Mutations in a minibinder against an actinomycete Rieske subunit

The surface this binder covers, on the Rieske iron-sulfur subunit of the actinomycete cytochrome bc1 complex, consists largely of loops. At one end they present cysteines and small nonpolar side chains. Toward the other, they meet a short strand and helical segments, in a region dotted with acidic residues.

Target sequence: MLGAAGVAACGLALAGCGEGGAEAKPSLKGKVLAKTADVPVGGGTLVEDLKIVVTQPTQGVYKAFSSLCTHKGCVVSTPENNVITCACHGSEFAADSGRATKGPATGGLASYQVKVEGDGIVIA

Starting binder sequence: GNMSEEEEREIIERILMRILSYLQIQRERLRRYARRNGVYNSETRRRYRRLERMIKIVAELIP

Structure prediction before any mutation:
Amino acid sequence: MLGAAGVAACGLALAGCGEGGAEAKPSLKGKVLAKTADVPVGGGTLVEDLKIVVTQPTQGVYKAFSSLCTHKGCVVSTPENNVITCACHGSEFAADSGRATKGPATGGLASYQVKVEGDGIVIA
Amino acid sequence: GNMSEEEEREIIERILMRILSYLQIQRERLRRYARRNGVYNSETRRRYRRLERMIKIVAELIP
């Protein structure tokens, strides 16, 4: 197994800019988020460096959301049976819309439009 | 500067949240690895259970 690069990142090496606003950045259009094979139906995958979770709520339908819980900014889990859960305080979000379905979070996860190009899921 | 108790608590909370995020990412990486390679042996399950325990412990510390 390839060793994960255990980078001893210090300071703000990991996307230290823009901690509050994951607004659509001009450079994200066309970015490949994940391969379709990495996204189970009813499940998802995390794109760590972009703070995005990609889901497949029904076969062949892919969605993408911020992976940052709207309660306090914890990283959400990938969905299980189309429910995205935040481990910090138990908030839940729908995998098809990002809507908050169980508090304490009340705001939904910001969404990104995506399309499938070949075997890749790409920000549109 | 003199740091208030509320500022100290907020820093600790952020540290715990960062640790939790790291553990969740490691769990997702292991889950993805197992899925891609069909590796569901005892070692992989043991690593997964260890991550699950650590996640539970850290999450319980976050107020």

The binder has 63 residues and two helices. Its first helix runs from target K72 and C74, past V75 and L46, to D38, while its tail lies beside target C88 and H89. All structures and effects on binding here are computed predictions, presumably reasonable but not measured. Each variant is built from and compared with the reference, the best design so far, which is initially the starting binder.

With R31M, the modelled interface deteriorates. Binder R31, on the first helix, hydrogen bonds to target T78 and forms a salt bridge with target E80. Methionine makes no lasting contact, which suggests that a long side chain is of little use here without the charged, hydrogen-donating tip.

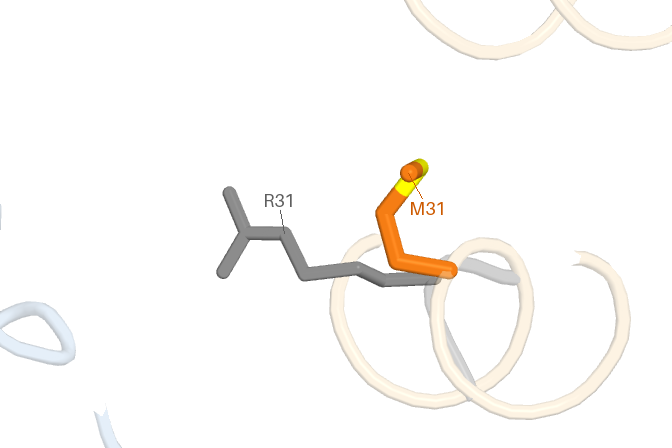
R31M, with the old binder laid onto the new pose, shows the old side chain in gray and the new in orange, while target residues, blue in close-ups, are too distant to be drawn. Each close-up shows one of several predicted models, with close polar atoms joined by dashes; only those that persist from model to model count as bonds in the text.

E28H+R29P makes the modelled interface deteriorate sharply. In the reference, binder E28 rests against target L46 and binder R29 pairs with target E48, but the variant cannot be placed reliably on the target. Proline probably disturbs the first helix as well as removing a salt bridge, although the effects of the two mutations cannot be separated.

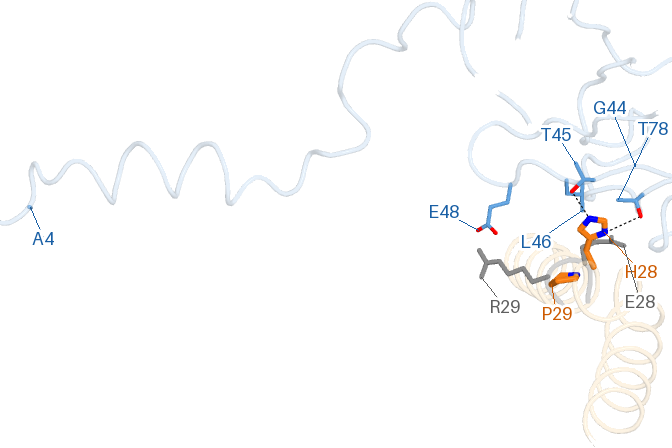
E28H+R29P is shown with target T45, L46, E48 and T78.

Under E28Y, the modelled interface deteriorates. Tyrosine keeps the contact with target L46, reaches T45 and T78, and hydrogen bonds to T45 and the L46 backbone. Meanwhile, binder R31, R32 and R35 lose hydrogen bonds to target T78, L46 and D38, respectively. The ring seems to gain its contacts at its neighbours' expense.

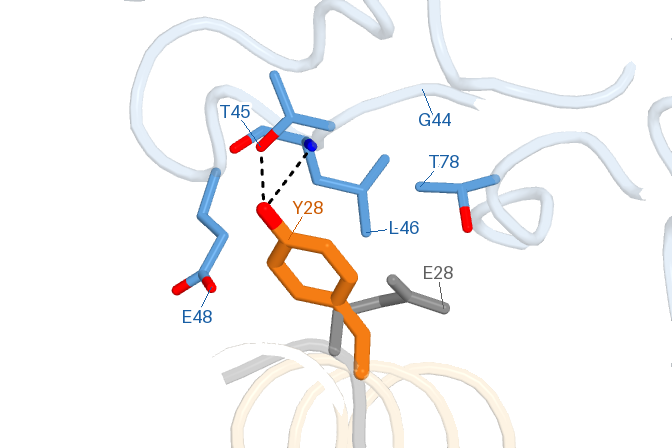
E28Y appears beside target T45, L46 and T78.

The modelled interface deteriorates with A59I, on the second helix. Alanine and isoleucine both touch target A87, and binder R32 gains contact with target D38. These contacts do not explain the decline.

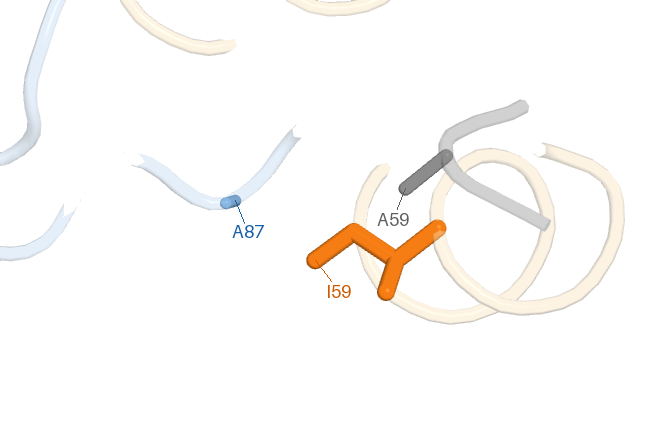
A59I is shown with target A87.

R47K leaves the modelled interface essentially unchanged. Neither side chain at this second-helix position holds a contact with the target, so exchanging one positive residue for another plausibly matters little. The reference keeps R47.

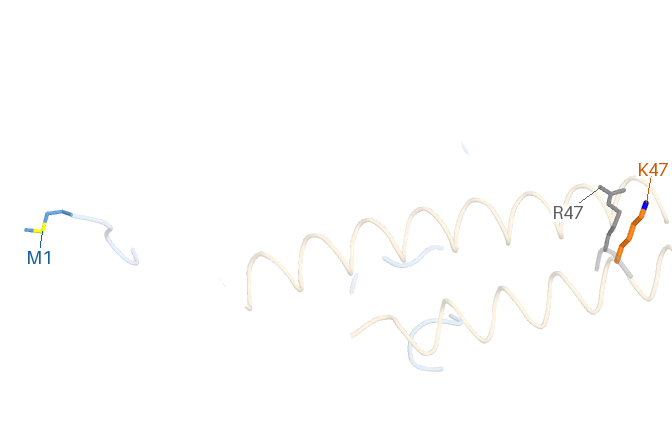
R47K is drawn with target M1.

With M17N+I25K, the modelled interface deteriorates greatly. Binder M17 lies against target C74 and binder I25 against target E48, whereas the variant has no dependable bound arrangement. Losing nonpolar packing along the first helix is a likely cause, even though lysine might seem suited to a nearby glutamate. Neither mutation can be blamed individually.

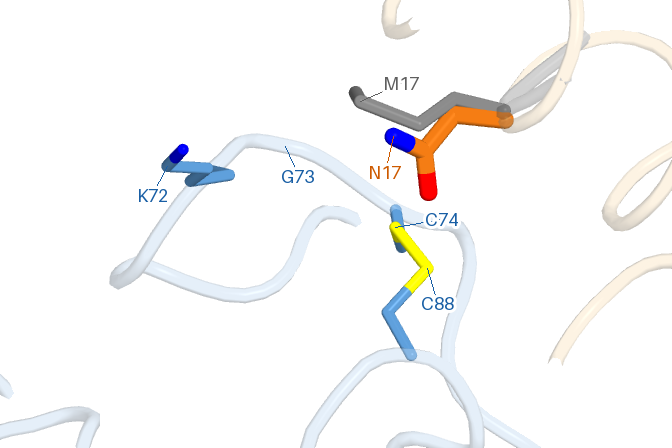
M17N, with the variant laid onto the earlier design's pose, appears near target K72, G73, C74 and C88.

R36K causes the modelled interface to deteriorate. Binder R36 forms a salt bridge with target D38, which lysine only grazes. Binder E28 also loses its packing against target L46, and binder R31 and R32 lose hydrogen bonds. Charge alone appears insufficient, perhaps because lysine lacks arginine's reach and broad guanidinium group.

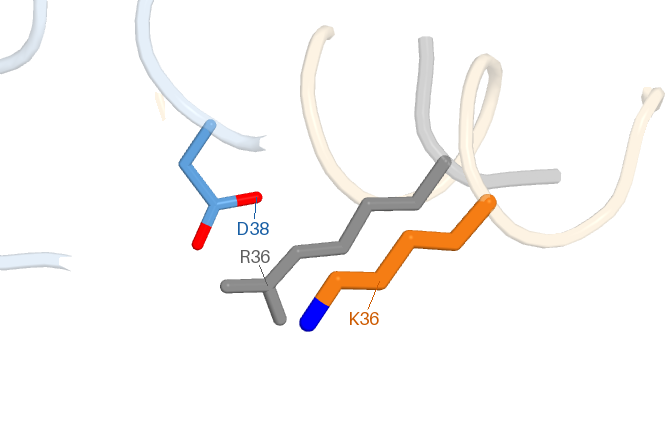
R36K is shown with target D38.

With E28S, the modelled interface improves. Serine stays against target L46 and adds a hydrogen bond to its backbone. Elsewhere, binder S21 replaces Q24 in bonding to the target V75 backbone, binder M17 reaches target C88, and binder P63 loses its bond to target H89. A small residue may let the helix settle against the strand more easily than glutamate or tyrosine does. This variant becomes the reference.

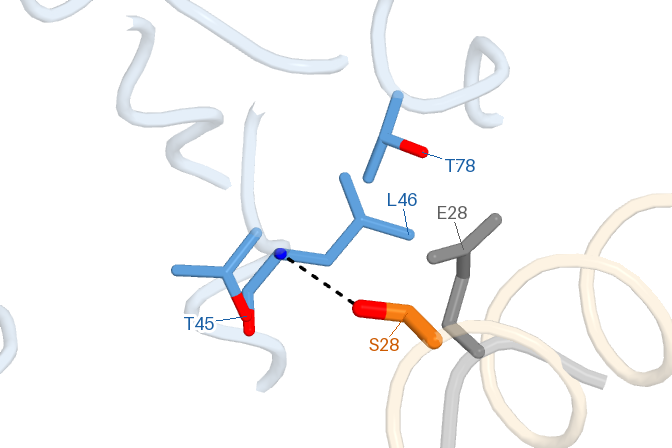
E28S appears with target T45, L46 and T78.

The modelled interface holds about level with L20F. Phenylalanine keeps leucine's contacts with target A87 and C88 and adds C74. Binder Q24 regains its bond to target V75, but binder E13 loses its links to target K72 and H89. The gains and losses may cancel, and L20 stays.

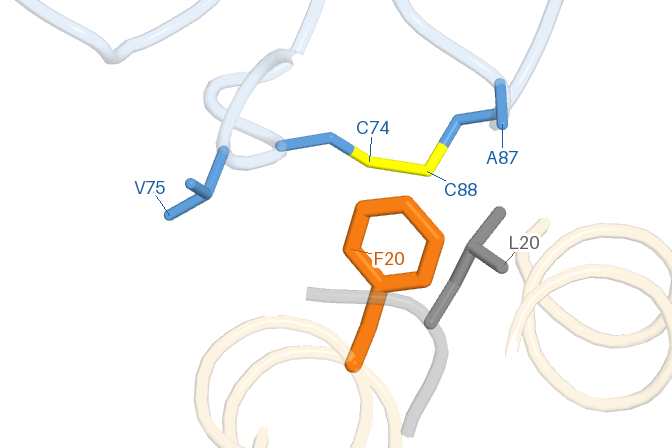
L20F is drawn among target C74, V75, A87 and C88.

Q24E improves the modelled interface and is carried forward. Glutamine at this first-helix position touches target S77, while glutamate lies against both V76 and S77. The broader packing may help, but no salt bridge appears that would account for a benefit from the charge.

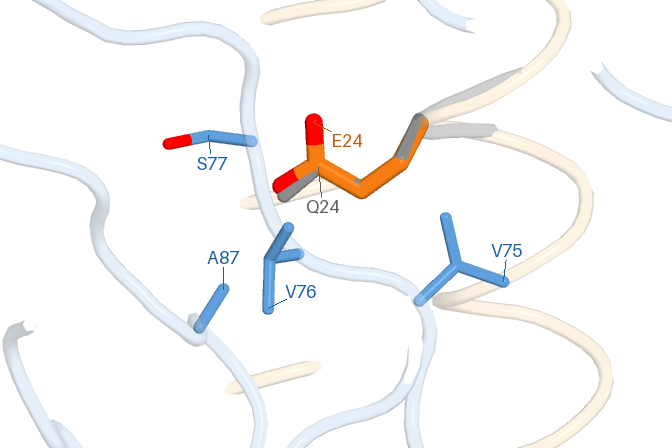
Q24E is shown with target V75, V76, S77 and A87.

With L20W, the modelled interface deteriorates severely. Leucine sits against target A87 and C88, but the tryptophan variant finds no convincing placement. Since phenylalanine is tolerated, the larger double ring probably exceeds the space beside these loops.

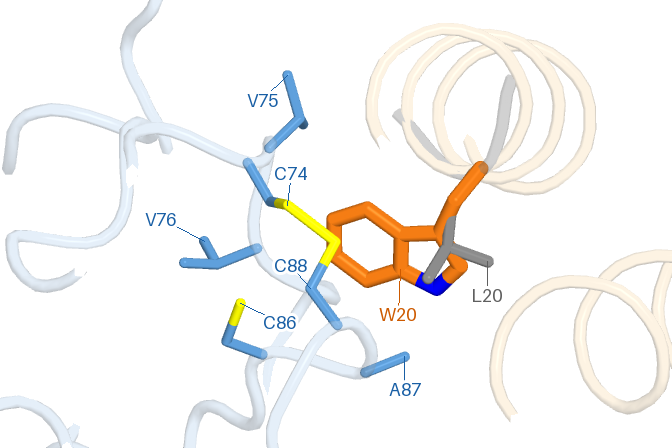
L20W, with the variant laid onto the earlier design's pose, appears near target C74, V75, A87 and C88.

For E13D+E24V, the modelled interface improves, and both mutations enter the reference. The shorter D13 gives up a salt bridge to target K72 and a hydrogen bond to H89. Valine trades packing against target V76 and S77 for light contact with L46, V75, V76, S77 and A87. Binder R27 and P63 regain hydrogen bonds to target S77 and H89, respectively, while binder A59 leaves target A87. Valine may suit this largely nonpolar patch, but the credit belongs to the pair.

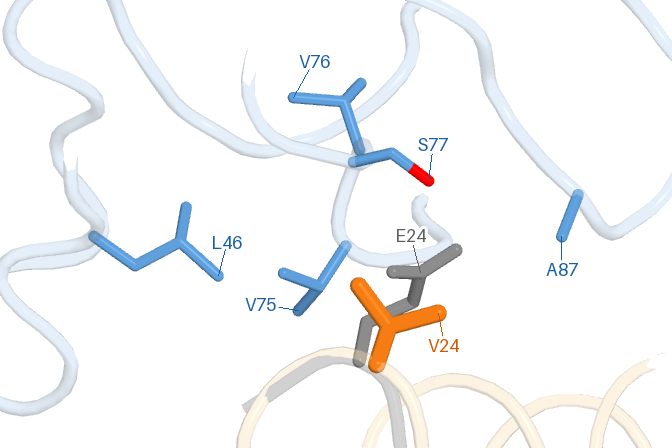
E24V is shown among target L46, V75, V76, S77 and A87.

R14E makes no appreciable difference to the modelled interface and is not kept. Neither residue steadily engages the target, which probably explains why this first-helix position tolerates charge reversal, although binder P63 loses its bond to target H89.

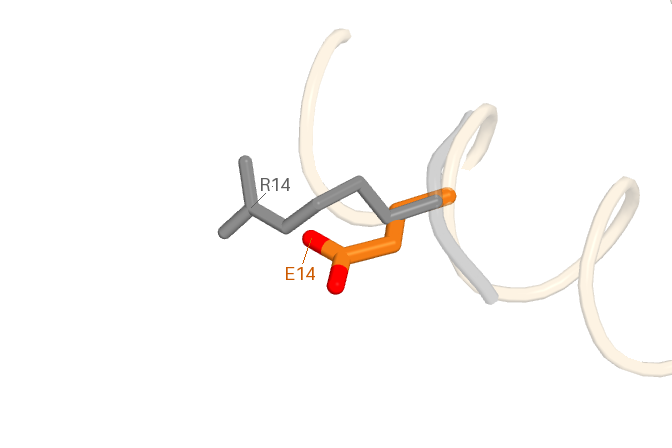
R14E is shown with no target residue close enough to be drawn.

The modelled interface deteriorates sharply with S21L. Leucine still touches target V75 but lacks the hydroxyl that bonds to its backbone. Despite some new contacts elsewhere, binder M17 loses target K72 and C88, and binder L20 loses target A87. The added bulk may shift this part of the helix.

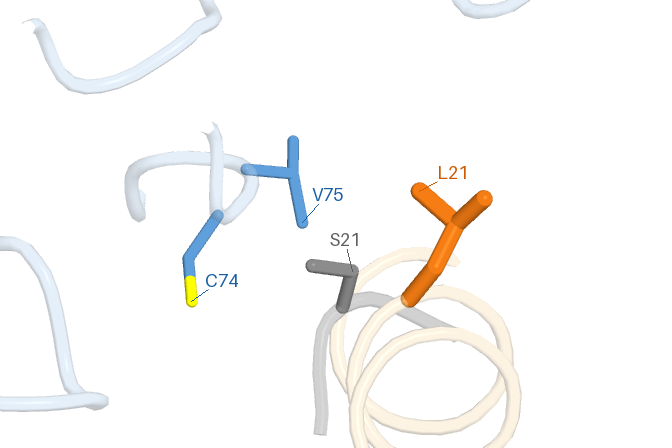
S21L appears beside target C74 and V75.

After S28A, the modelled interface is much the same, so S28 remains. Alanine keeps the contact with target L46 without the backbone hydrogen bond. This suggests that serine's advantage over glutamate comes mainly from its small size.

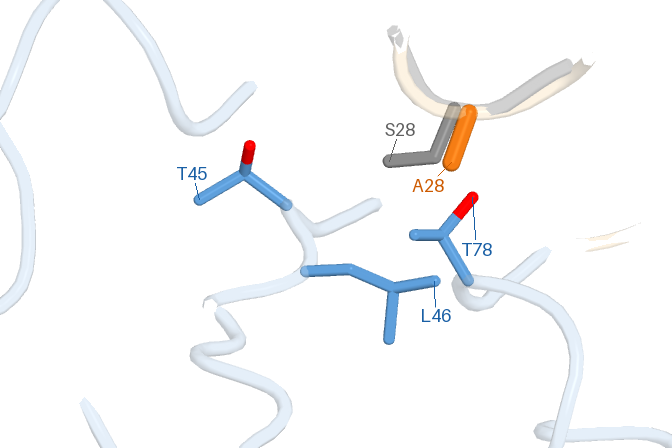
S28A is drawn with target T45, L46 and T78.

V24Q makes the modelled interface deteriorate greatly. Glutamine settles against target S77 in place of valine's light, distributed contacts, and binder A59 returns to target A87. This single mutation shows that valine is favored over glutamine in this background, perhaps for its compact, nonpolar shape. It leaves the contribution of E13D unresolved.

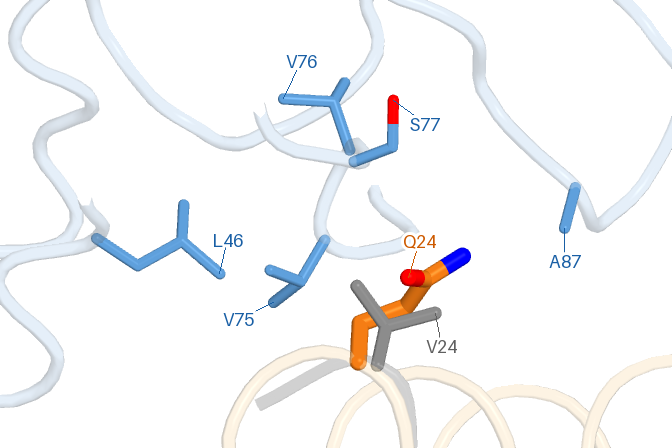
V24Q is shown among target L46, V75, V76, S77 and A87.

With S21P, the modelled interface deteriorates severely. Proline retains contact with target V75 but loses the hydrogen bond, and binder R29 no longer packs against target E48. Proline may distort the helix, and the similar result with leucine points to a role for serine's hydroxyl.

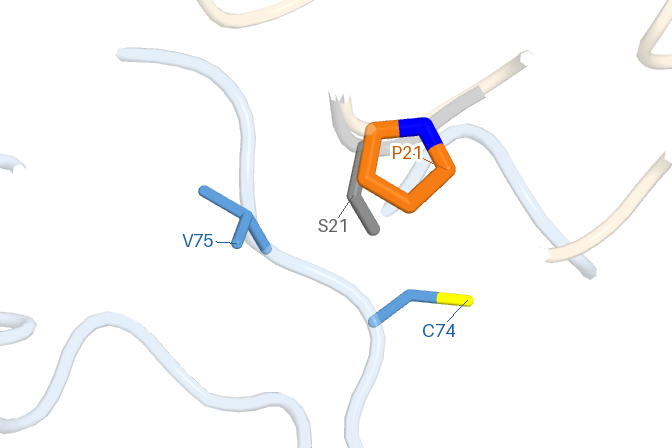
S21P appears beside target C74 and V75.

I62W, in the binder's tail, leaves the modelled interface about as it was and is not adopted. Tryptophan keeps isoleucine's contacts with target C88 and H89, reaches K72 and C74, and bonds through its backbone to H89. However, binder M17 loses target K72 and C88, and binder L20 loses target A87, so the ring may be competing for surface already covered.

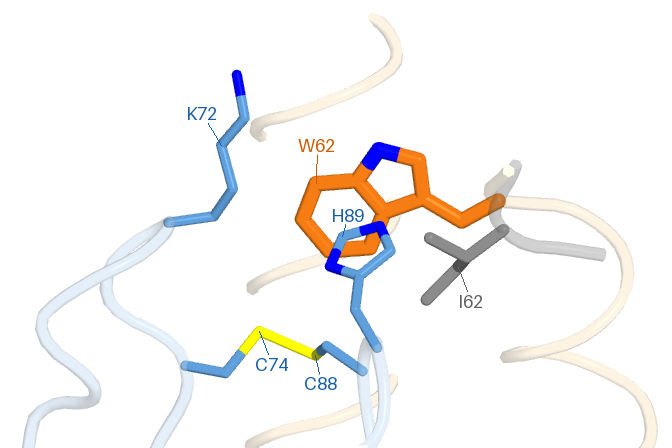
I62W is drawn with target K72, C74, C88 and H89.

The best design overall carries E13D+Q24V+E28S relative to the start. Its modelled interface is greatly improved and is predicted with confidence.

Final binder sequence: GNMSEEEEREIIDRILMRILSYLVIQRSRLRRYARRNGVYNSETRRRYRRLERMIKIVAELIP

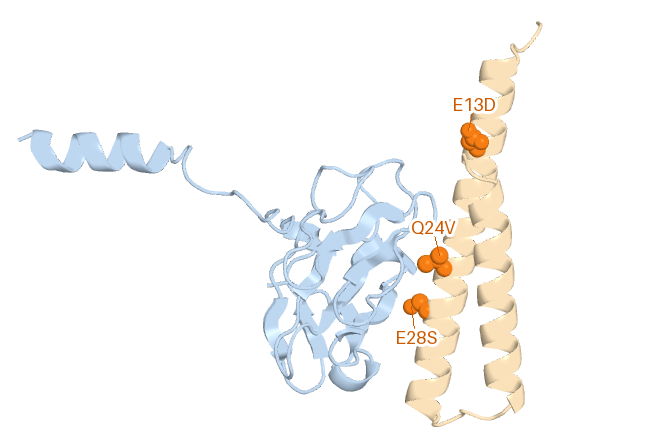
The whole final complex shows the target in pale blue and the binder in pale orange, with side chains that differ from the start as orange spheres.

Against this target, the predictions favor a helix with nonpolar side chains at one end of its contact face and arginines at the other. Binder M17 and L20, helped by I62 in the tail, cover the patch around target C74, A87 and C88, while binder I25 rests on target V75 and E48. Binder R27 bonds to target S77, and binder R29, R31, R32, R35 and R36 engage the region around target D38, E48 and E80. Arginine is favored over methionine at binder position 31 and over lysine at 36.

In the middle of the binder's helix, the predictions favor compact residues: serine at 21 to bond to the target backbone, valine at 24, and serine or alanine at 28. They disfavor tryptophan at 20, leucine at 21, glutamine at 24, tyrosine at 28, isoleucine at 59, proline within the contact helix, and polar replacements at 17 and 25 together. A larger side chain can add contacts with no predicted benefit, so judge each mutation also by what its neighbours lose.